The target was a bacterial carrier domain-containing protein, possibly just one domain of it. The site was a mostly helical surface where hydrophobic side chains lay among charged ones, and the binder was an antibody Fv. All structures and binding effects here were predicted by computation, and none was measured.

Target sequence: MDEVGTKIVEILKKHMKEPRDDISLSTPLTDLKIESLDLAMIVFDIEDTFGIEIPYNANEDVEDFKTVGSVVDRVKDLMAKGPEAAGAKA

Starting design: VH: EVQLVQSGAEVKKPGSSVKVSCKASGYIFTFSLMHWVRQAPGQSLEWIGYIQAYYGRIDYNQKFKNRATLTVDNPTNTAYMELSSLRSEDTAFYYCVNQDFFSFYWGQGTLVTVSS VL: DIQLTQSPSTLSASVGDRVTITCRASESLSLLLILSITWFQQKPGKAPKLLMYALSILESGVPSRFSGSGSGTEFTLTISSLQPDDFATYYCQQRRSARWSFGQGTKVEVK

Structure prediction before any mutation:
Amino acid sequence: MDEVGTKIVEILKKHMKEPRDDISLSTPLTDLKIESLDLAMIVFDIEDTFGIEIPYNANEDVEDFKTVGSVVDRVKDLMAKGPEAAGAKA
Amino acid sequence: EVQLVQSGAEVKKPGSSVKVSCKASGYIFTFSLMHWVRQAPGQSLEWIGYIQAYYGRIDYNQKFKNRATLTVDNPTNTAYMELSSLRSEDTAFYYCVNQDFFSFYWGQGTLVTVSS
Amino acid sequence: DIQLTQSPSTLSASVGDRVTITCRASESLSLLLILSITWFQQKPGKAPKLLMYALSILESGVPSRFSGSGSGTEFTLTISSLQPDDFATYYCQQRRSARWSFGQGTKVEVK
């Protein structure tokens, strides 16, 4: 799991009632037992961590946010919107 | 823990520039943001902007967009805020600020005094 | 950008008083943005101190006499029974896509 994925798992664990160490990219978000209010806070933490804007008001993100991997992919796509930066990966 | 240590106080003439440094420790620049905030003595807090060190993403308060420049030197883990065309109204404490989730880490502040 | 306007700018109060500080946003905030509402306490000569985050969650060590609420455009910080340590300036703050804005501050001073 790359640095972006690792950071997103850390954010997800923060908002889980019972954090787990067995989270992978294929893990469904529904398996993490995150309440809908906690999901809004997760979006907030991701935006602040990565300096991006996730379109929350569209609410179509529910389908885009099915697995941990799909969240990571969405975040990477949003990060790529700005000017190209040297060393986007660690 | 994040620690932010800023450069010392500066006295500047109108029309000149100032560059304030903020050295971070316990802070990984890969995906983190550094914000800059100022406060004139006895006045309100004012957000200047942020820089995301790794990607070089920068955003400014519109008020400062044409005069402020935010940069980072990754090898030294140091952020910089430069303000040009200084006026007396720019006399303020300048803070670097890192937000980690809901924790805020403030530098100690740098007093910049602009006087003729 | 979202502008925050605090009221009152200055509030004179006595120990034991109930104090309410209002922060108004220039546009109605979504649920996500409401959770960005943050309150700082600042005393002279010091950097601001985090008091409350996510609209209503107290920072560790903050007494339960502080509370926060709000929705839409109006957000409040309430001190149920003012104590001597509470004379300070209070700032609301919000963030949107990592862009910050601060209210202009409310000074709570001895009556």

Antibody residues are marked VH or VL and numbered sequentially along each chain, so unmarked residues belong to the target. At the start, VH F31 lay against E3, V4, F50 and M79, and VH F101 against I11, K14 and D45. VL L32 covered A40, V43, F44 and Y56, while VL R95 formed a salt bridge with D48.

The first mutant, VH R57->F/VL S97->A, was expected to be a stronger binder than the starting design. In CDR-H2, the arginine had only grazed G51 and P83, whereas phenylalanine rested on F50 and G51. In CDR-L3, alanine traded serine's packing against E53 for a light touch on I52 and E53. The pose shifted too, adding a hydrogen bond from VH Y54 to E3. Both mutations were kept.

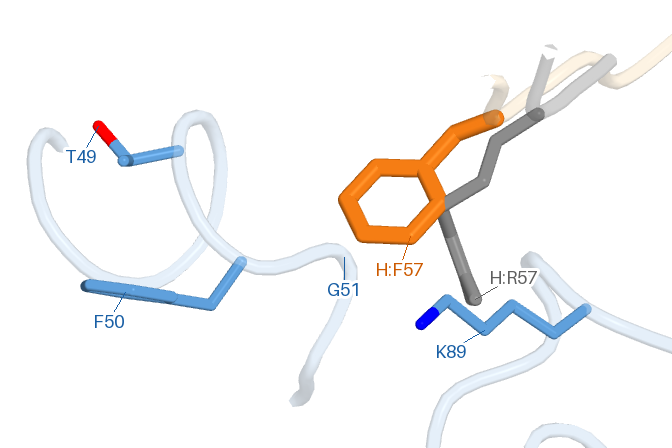
VH R57->F near F50 and G51, with the old binder overlaid on the new pose, the old side chain gray, the new one orange and target residues blue. Dashes in these pictures mark polar contacts in a single prediction; the discussion ignores those that don't recur across predictions.

Reverting with VH F57->R left predicted binding about the same as in the best design so far. Arginine replaced the ring's packing with hydrogen bonds to the backbone of F50 and M79. Either chemistry apparently served here, which suggested that VL A97 contributed to the earlier gain. Phenylalanine stayed.

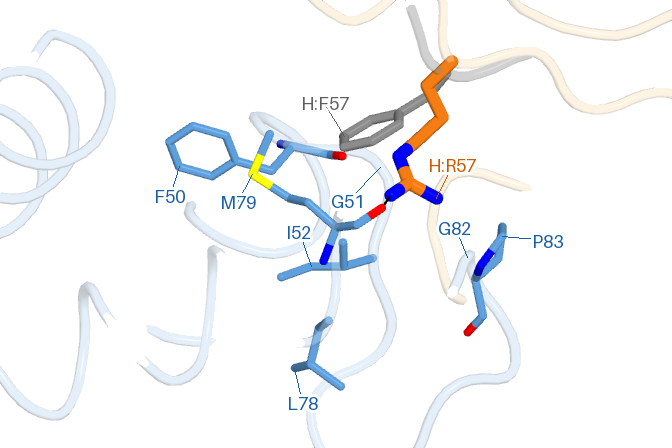
VH F57->R near F50 and M79, with the old binder overlaid on the new pose.

VH F57->A/VL L32->A/VL S36->N was also predicted to make little difference and was not kept. VH A57 retained only G51 and VL A32 only F44, while VL N36 packed against F44 as serine had. In the shifted pose, VH L33 and VH Y50 reached G51, perhaps compensating for the smaller side chains.

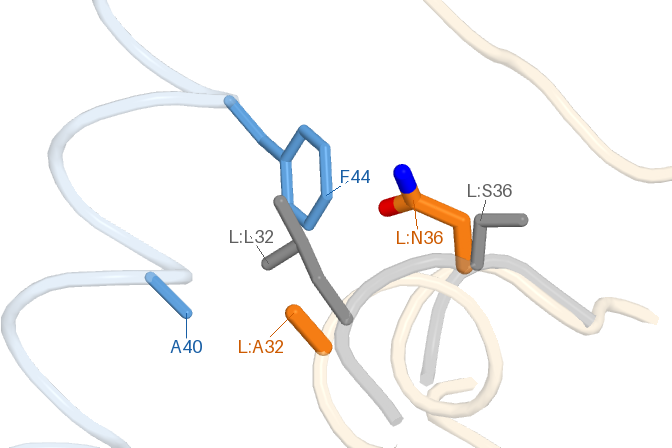
VL L32->A/VL S36->N beside A40 and F44, with the old binder overlaid on the new pose.

VH L33->Y/VH F57->Q/VL L35->E was predicted to weaken binding greatly and was dropped. The original residues had contacted D48, F50 and G51, and L37, respectively, but the mutant could not be placed reliably on the target. A bulkier VH 33 or a negative charge near acidic target residues might have been responsible.

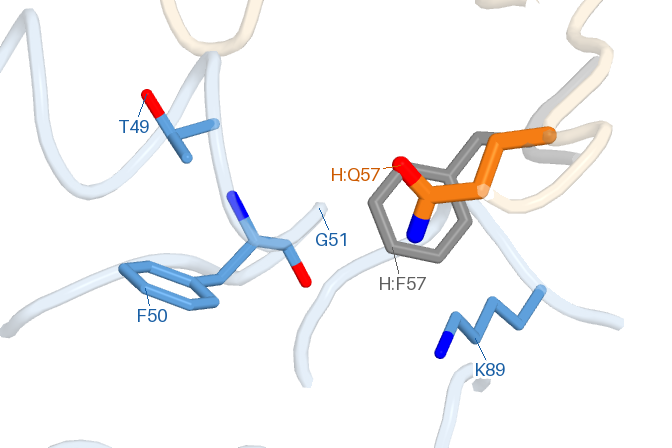
VH F57->Q near F50 and G51, with the mutant overlaid on the earlier design's pose.

With VL L32->I/VL S36->G, both in CDR-L1, the Fv was expected to be a stronger binder. Isoleucine covered the same hydrophobic patch as leucine (A40, V43, F44 and Y56), and glycine nearly let go of F44. The pose moved, bringing VH Y55 onto V4, VH F57 onto M79 and VL R96 onto E53. The benefit may therefore have come from reseating the whole Fv. This became the best design so far.

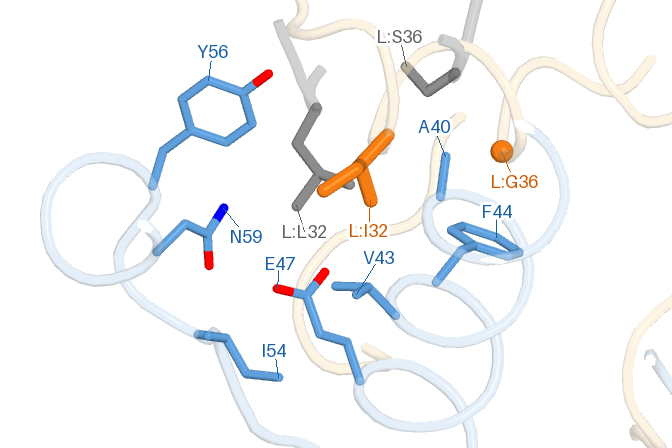
VL L32->I/VL S36->G beside A40, V43, F44 and Y56.

Predicted binding held roughly steady with VH Y54->K/VL I32->V. Lysine turned packing against E3 into a salt bridge, but the shorter valine no longer reached Y56, and VH Y55 left V4. Gains and losses may have cancelled, and neither mutation was retained.

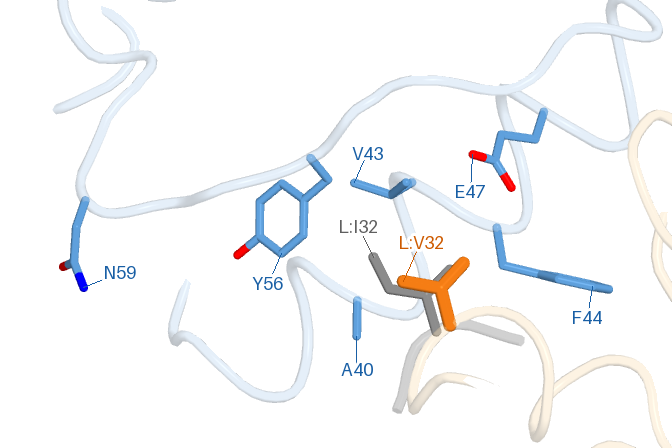
VL I32->V beside A40, V43, F44 and Y56.

VH Y54->F/VH F57->S/VL L35->A likewise brought no clear predicted change and was set aside. VH F54 still lay against E3, while VH S57 gave up M79 and P83 and merely brushed F50. VL A35 kept M41 and F44 but lost A40, and VH F102 came off M41. This packing seemed fairly dispensable.

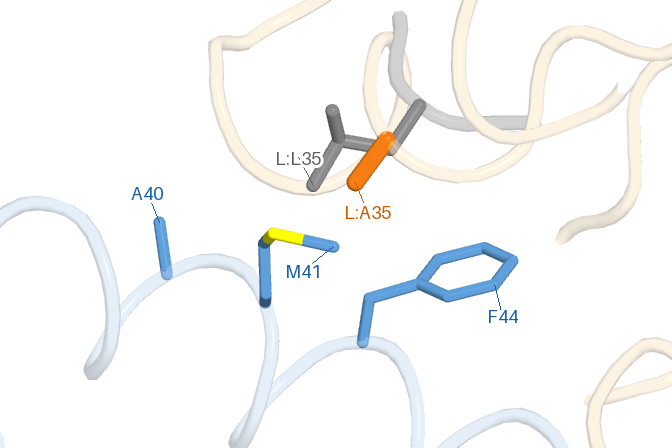
VL L35->A beside A40, M41 and F44.

The mutant VH D59->Y/VL L35->P was expected to be a far weaker binder and was discarded. The aspartate had made no stable target contact, and the leucine had covered A40, M41 and F44. No dependable pose emerged afterward. Since alanine had been tolerated at VL 35, proline may have distorted the loop backbone, though the added tyrosine could also have been at fault.

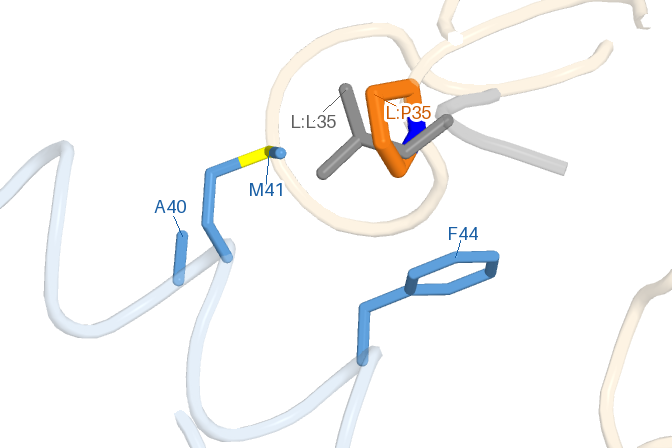
VL L35->P beside A40, M41 and F44.

On its own, VH Y55->F was predicted to strengthen binding. The CDR-H2 tyrosine had touched V4 and M79, whereas phenylalanine settled against E3, V4 and F50, and VH F31 withdrew from E3 and F50. Removing the hydroxyl plausibly made the ring easier to bury on this largely nonpolar patch. The mutation was carried forward.

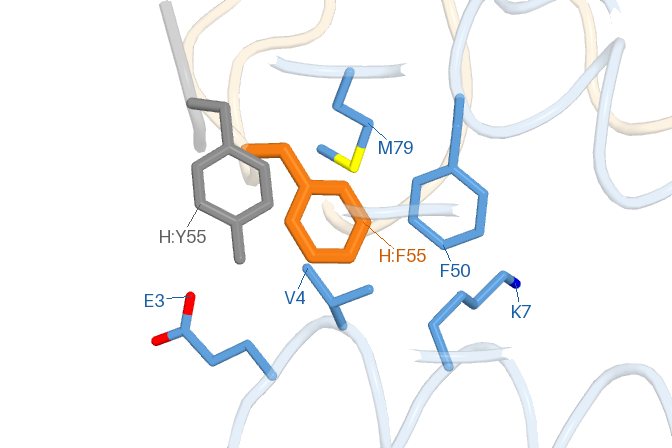
VH Y55->F among E3, V4, F50 and M79.

VL L35->K was expected to yield a stronger binder than the best design so far, and it was kept. Lysine preserved leucine's contacts with A40, M41 and F44 and added a salt bridge to D38. Its hydrocarbon stem could apparently do the packing while its charged tip reached the acid. Elsewhere, VH D100 paired with K7, and VH F101 lost H15 and M41.

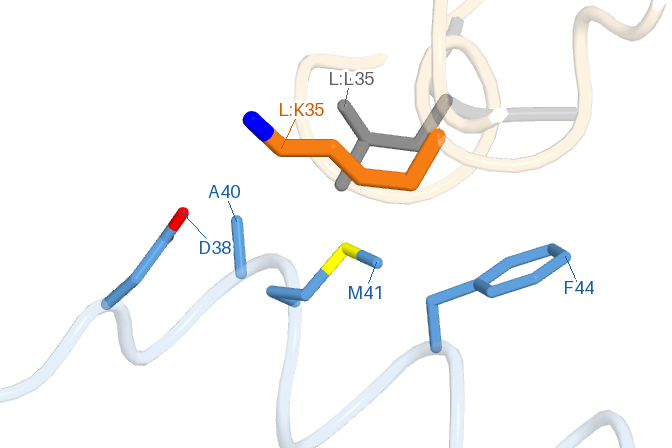
VL L35->K beside D38, A40, M41 and F44.

A large weakening of binding was predicted for VH F31->R/VH Y54->I/VL A98->I, which was rejected. In a shifted pose, the CDR-H1 arginine left E3 and bridged to D45, but also came near the like-charged K14. VH I54 lost E3, while VL I98 pressed on E47 and G51, which alanine had only skimmed. VH F55 came off V4 and M79, so disrupted hydrophobic packing was a plausible cause, though no single mutation could be blamed.

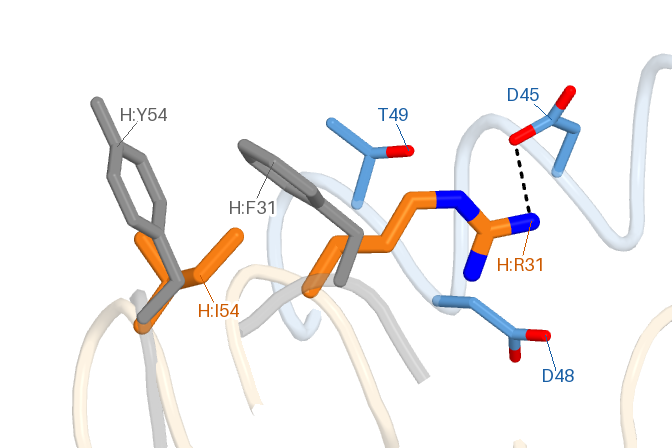
VH F31->R/VH Y54->I with D45, D48 and T49, the old binder overlaid on the new pose.

VH Y54->E/VH F101->M was expected to bind about as well as the best design so far and was not adopted. Glutamate still packed against E3 despite their matching charges. In CDR-H3, methionine kept phenylalanine's contacts with E10, I11 and K14 but lost K7. With lysine also tolerated, charge at VH 54 seemed to matter little.

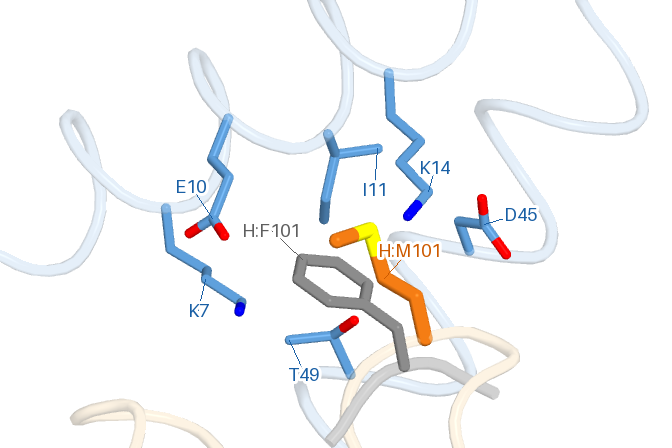
VH F101->M near K7, E10, I11 and K14.

VL I32->L/VL A98->S was predicted to weaken binding sharply and was dropped. Isoleucine had covered the patch around F44, and alanine had sat lightly by E47, D48 and G51, but the mutant had no trustworthy pose. Leucine had worked at VL 32 earlier, so suspicion fell on the serine or on leucine's changed surroundings. The contacts did not settle it.

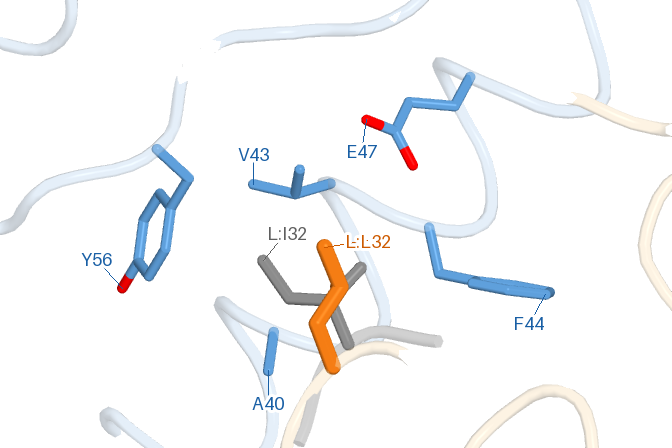
VL I32->L beside A40, V43, F44 and Y56.

Stronger binding was predicted for VH Y54->L/VH F101->L/VH F102->D, and all were carried forward. VH L54 stayed against E3, and VH L101 kept K7 and I11 while exchanging E10 and K14 for D45. VH D102 gave up the ring's packing on M41, F44 and D45 and only just reached K14. A weak attraction to that lysine was conceivable, but the contacts offered no clear explanation.

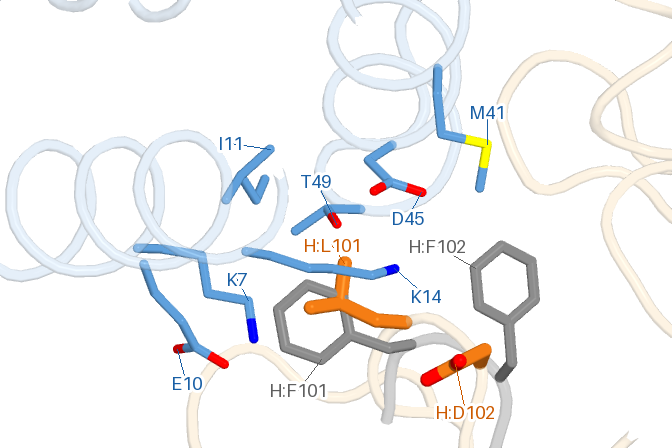
VH F101->L/VH F102->D near K7, I11, K14, M41 and D45.

VH F31->Y had no appreciable predicted effect, so phenylalanine stayed. Tyrosine kept E3 and K7 but swapped V4 and F50 for T6, perhaps because its hydroxyl preferred polar surroundings. VH F55 picked up E3 and F50, possibly making up the difference.

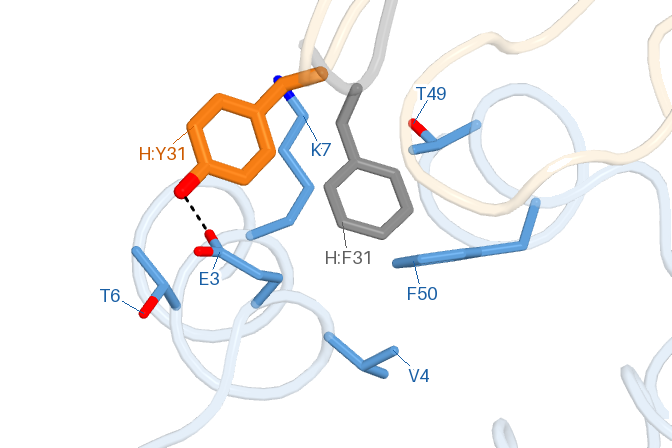
VH F31->Y near E3, V4, T6, K7 and F50.

The best design overall carried VH Y54->L/Y55->F/R57->F/F101->L/F102->D and VL L32->I/L35->K/S36->G/S97->A. It was expected to be a far stronger binder than the starting design, and its interface was modelled with confidence.

Final design: VH: EVQLVQSGAEVKKPGSSVKVSCKASGYIFTFSLMHWVRQAPGQSLEWIGYIQALFGFIDYNQKFKNRATLTVDNPTNTAYMELSSLRSEDTAFYYCVNQDLDSFYWGQGTLVTVSS VL: DIQLTQSPSTLSASVGDRVTITCRASESLSLILIKGITWFQQKPGKAPKLLMYALSILESGVPSRFSGSGSGTEFTLTISSLQPDDFATYYCQQRRAARWSFGQGTKVEVK

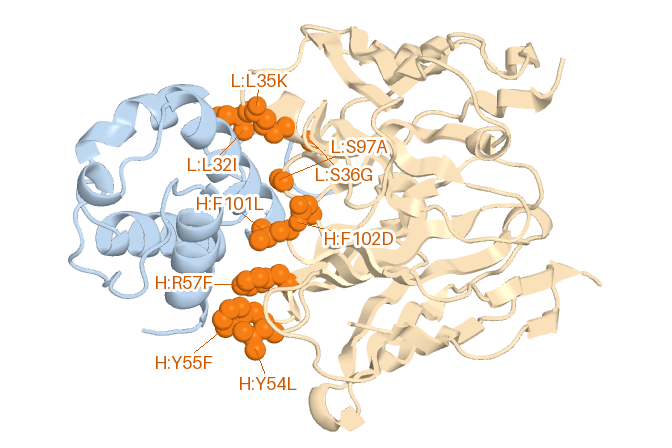
The final complex, with the target pale blue, the binder pale orange and side chains changed from the start shown as orange spheres.

Overall, the predictions favored covering two hydrophobic patches. The one around V4, F50 and M79 suited aromatic rings at VH 31 and VH 55, particularly phenylalanine at VH 55. The one around A40, V43, F44 and Y56 suited an aliphatic residue such as isoleucine at VL 32, alongside VL G36. Lysine was favored at VL 35, although its bridge to D38 did not appear in the final model. Between the patches, VH 101 took various hydrophobic side chains against I11, and VL A97 sat on G51 and I52.

Polar support in that model came from VH D100 with K7, VL R96 with E53, and both VL R95 and VH Q99 with D48. VH 54 and VH 57 were permissive, and VH 102 needed no ring. The predictions argued for caution with proline or glutamate at VL 35, arginine at VH 31, tyrosine at VH 33 or VH 59, and replacing VL A98, although each was seen only alongside other mutations.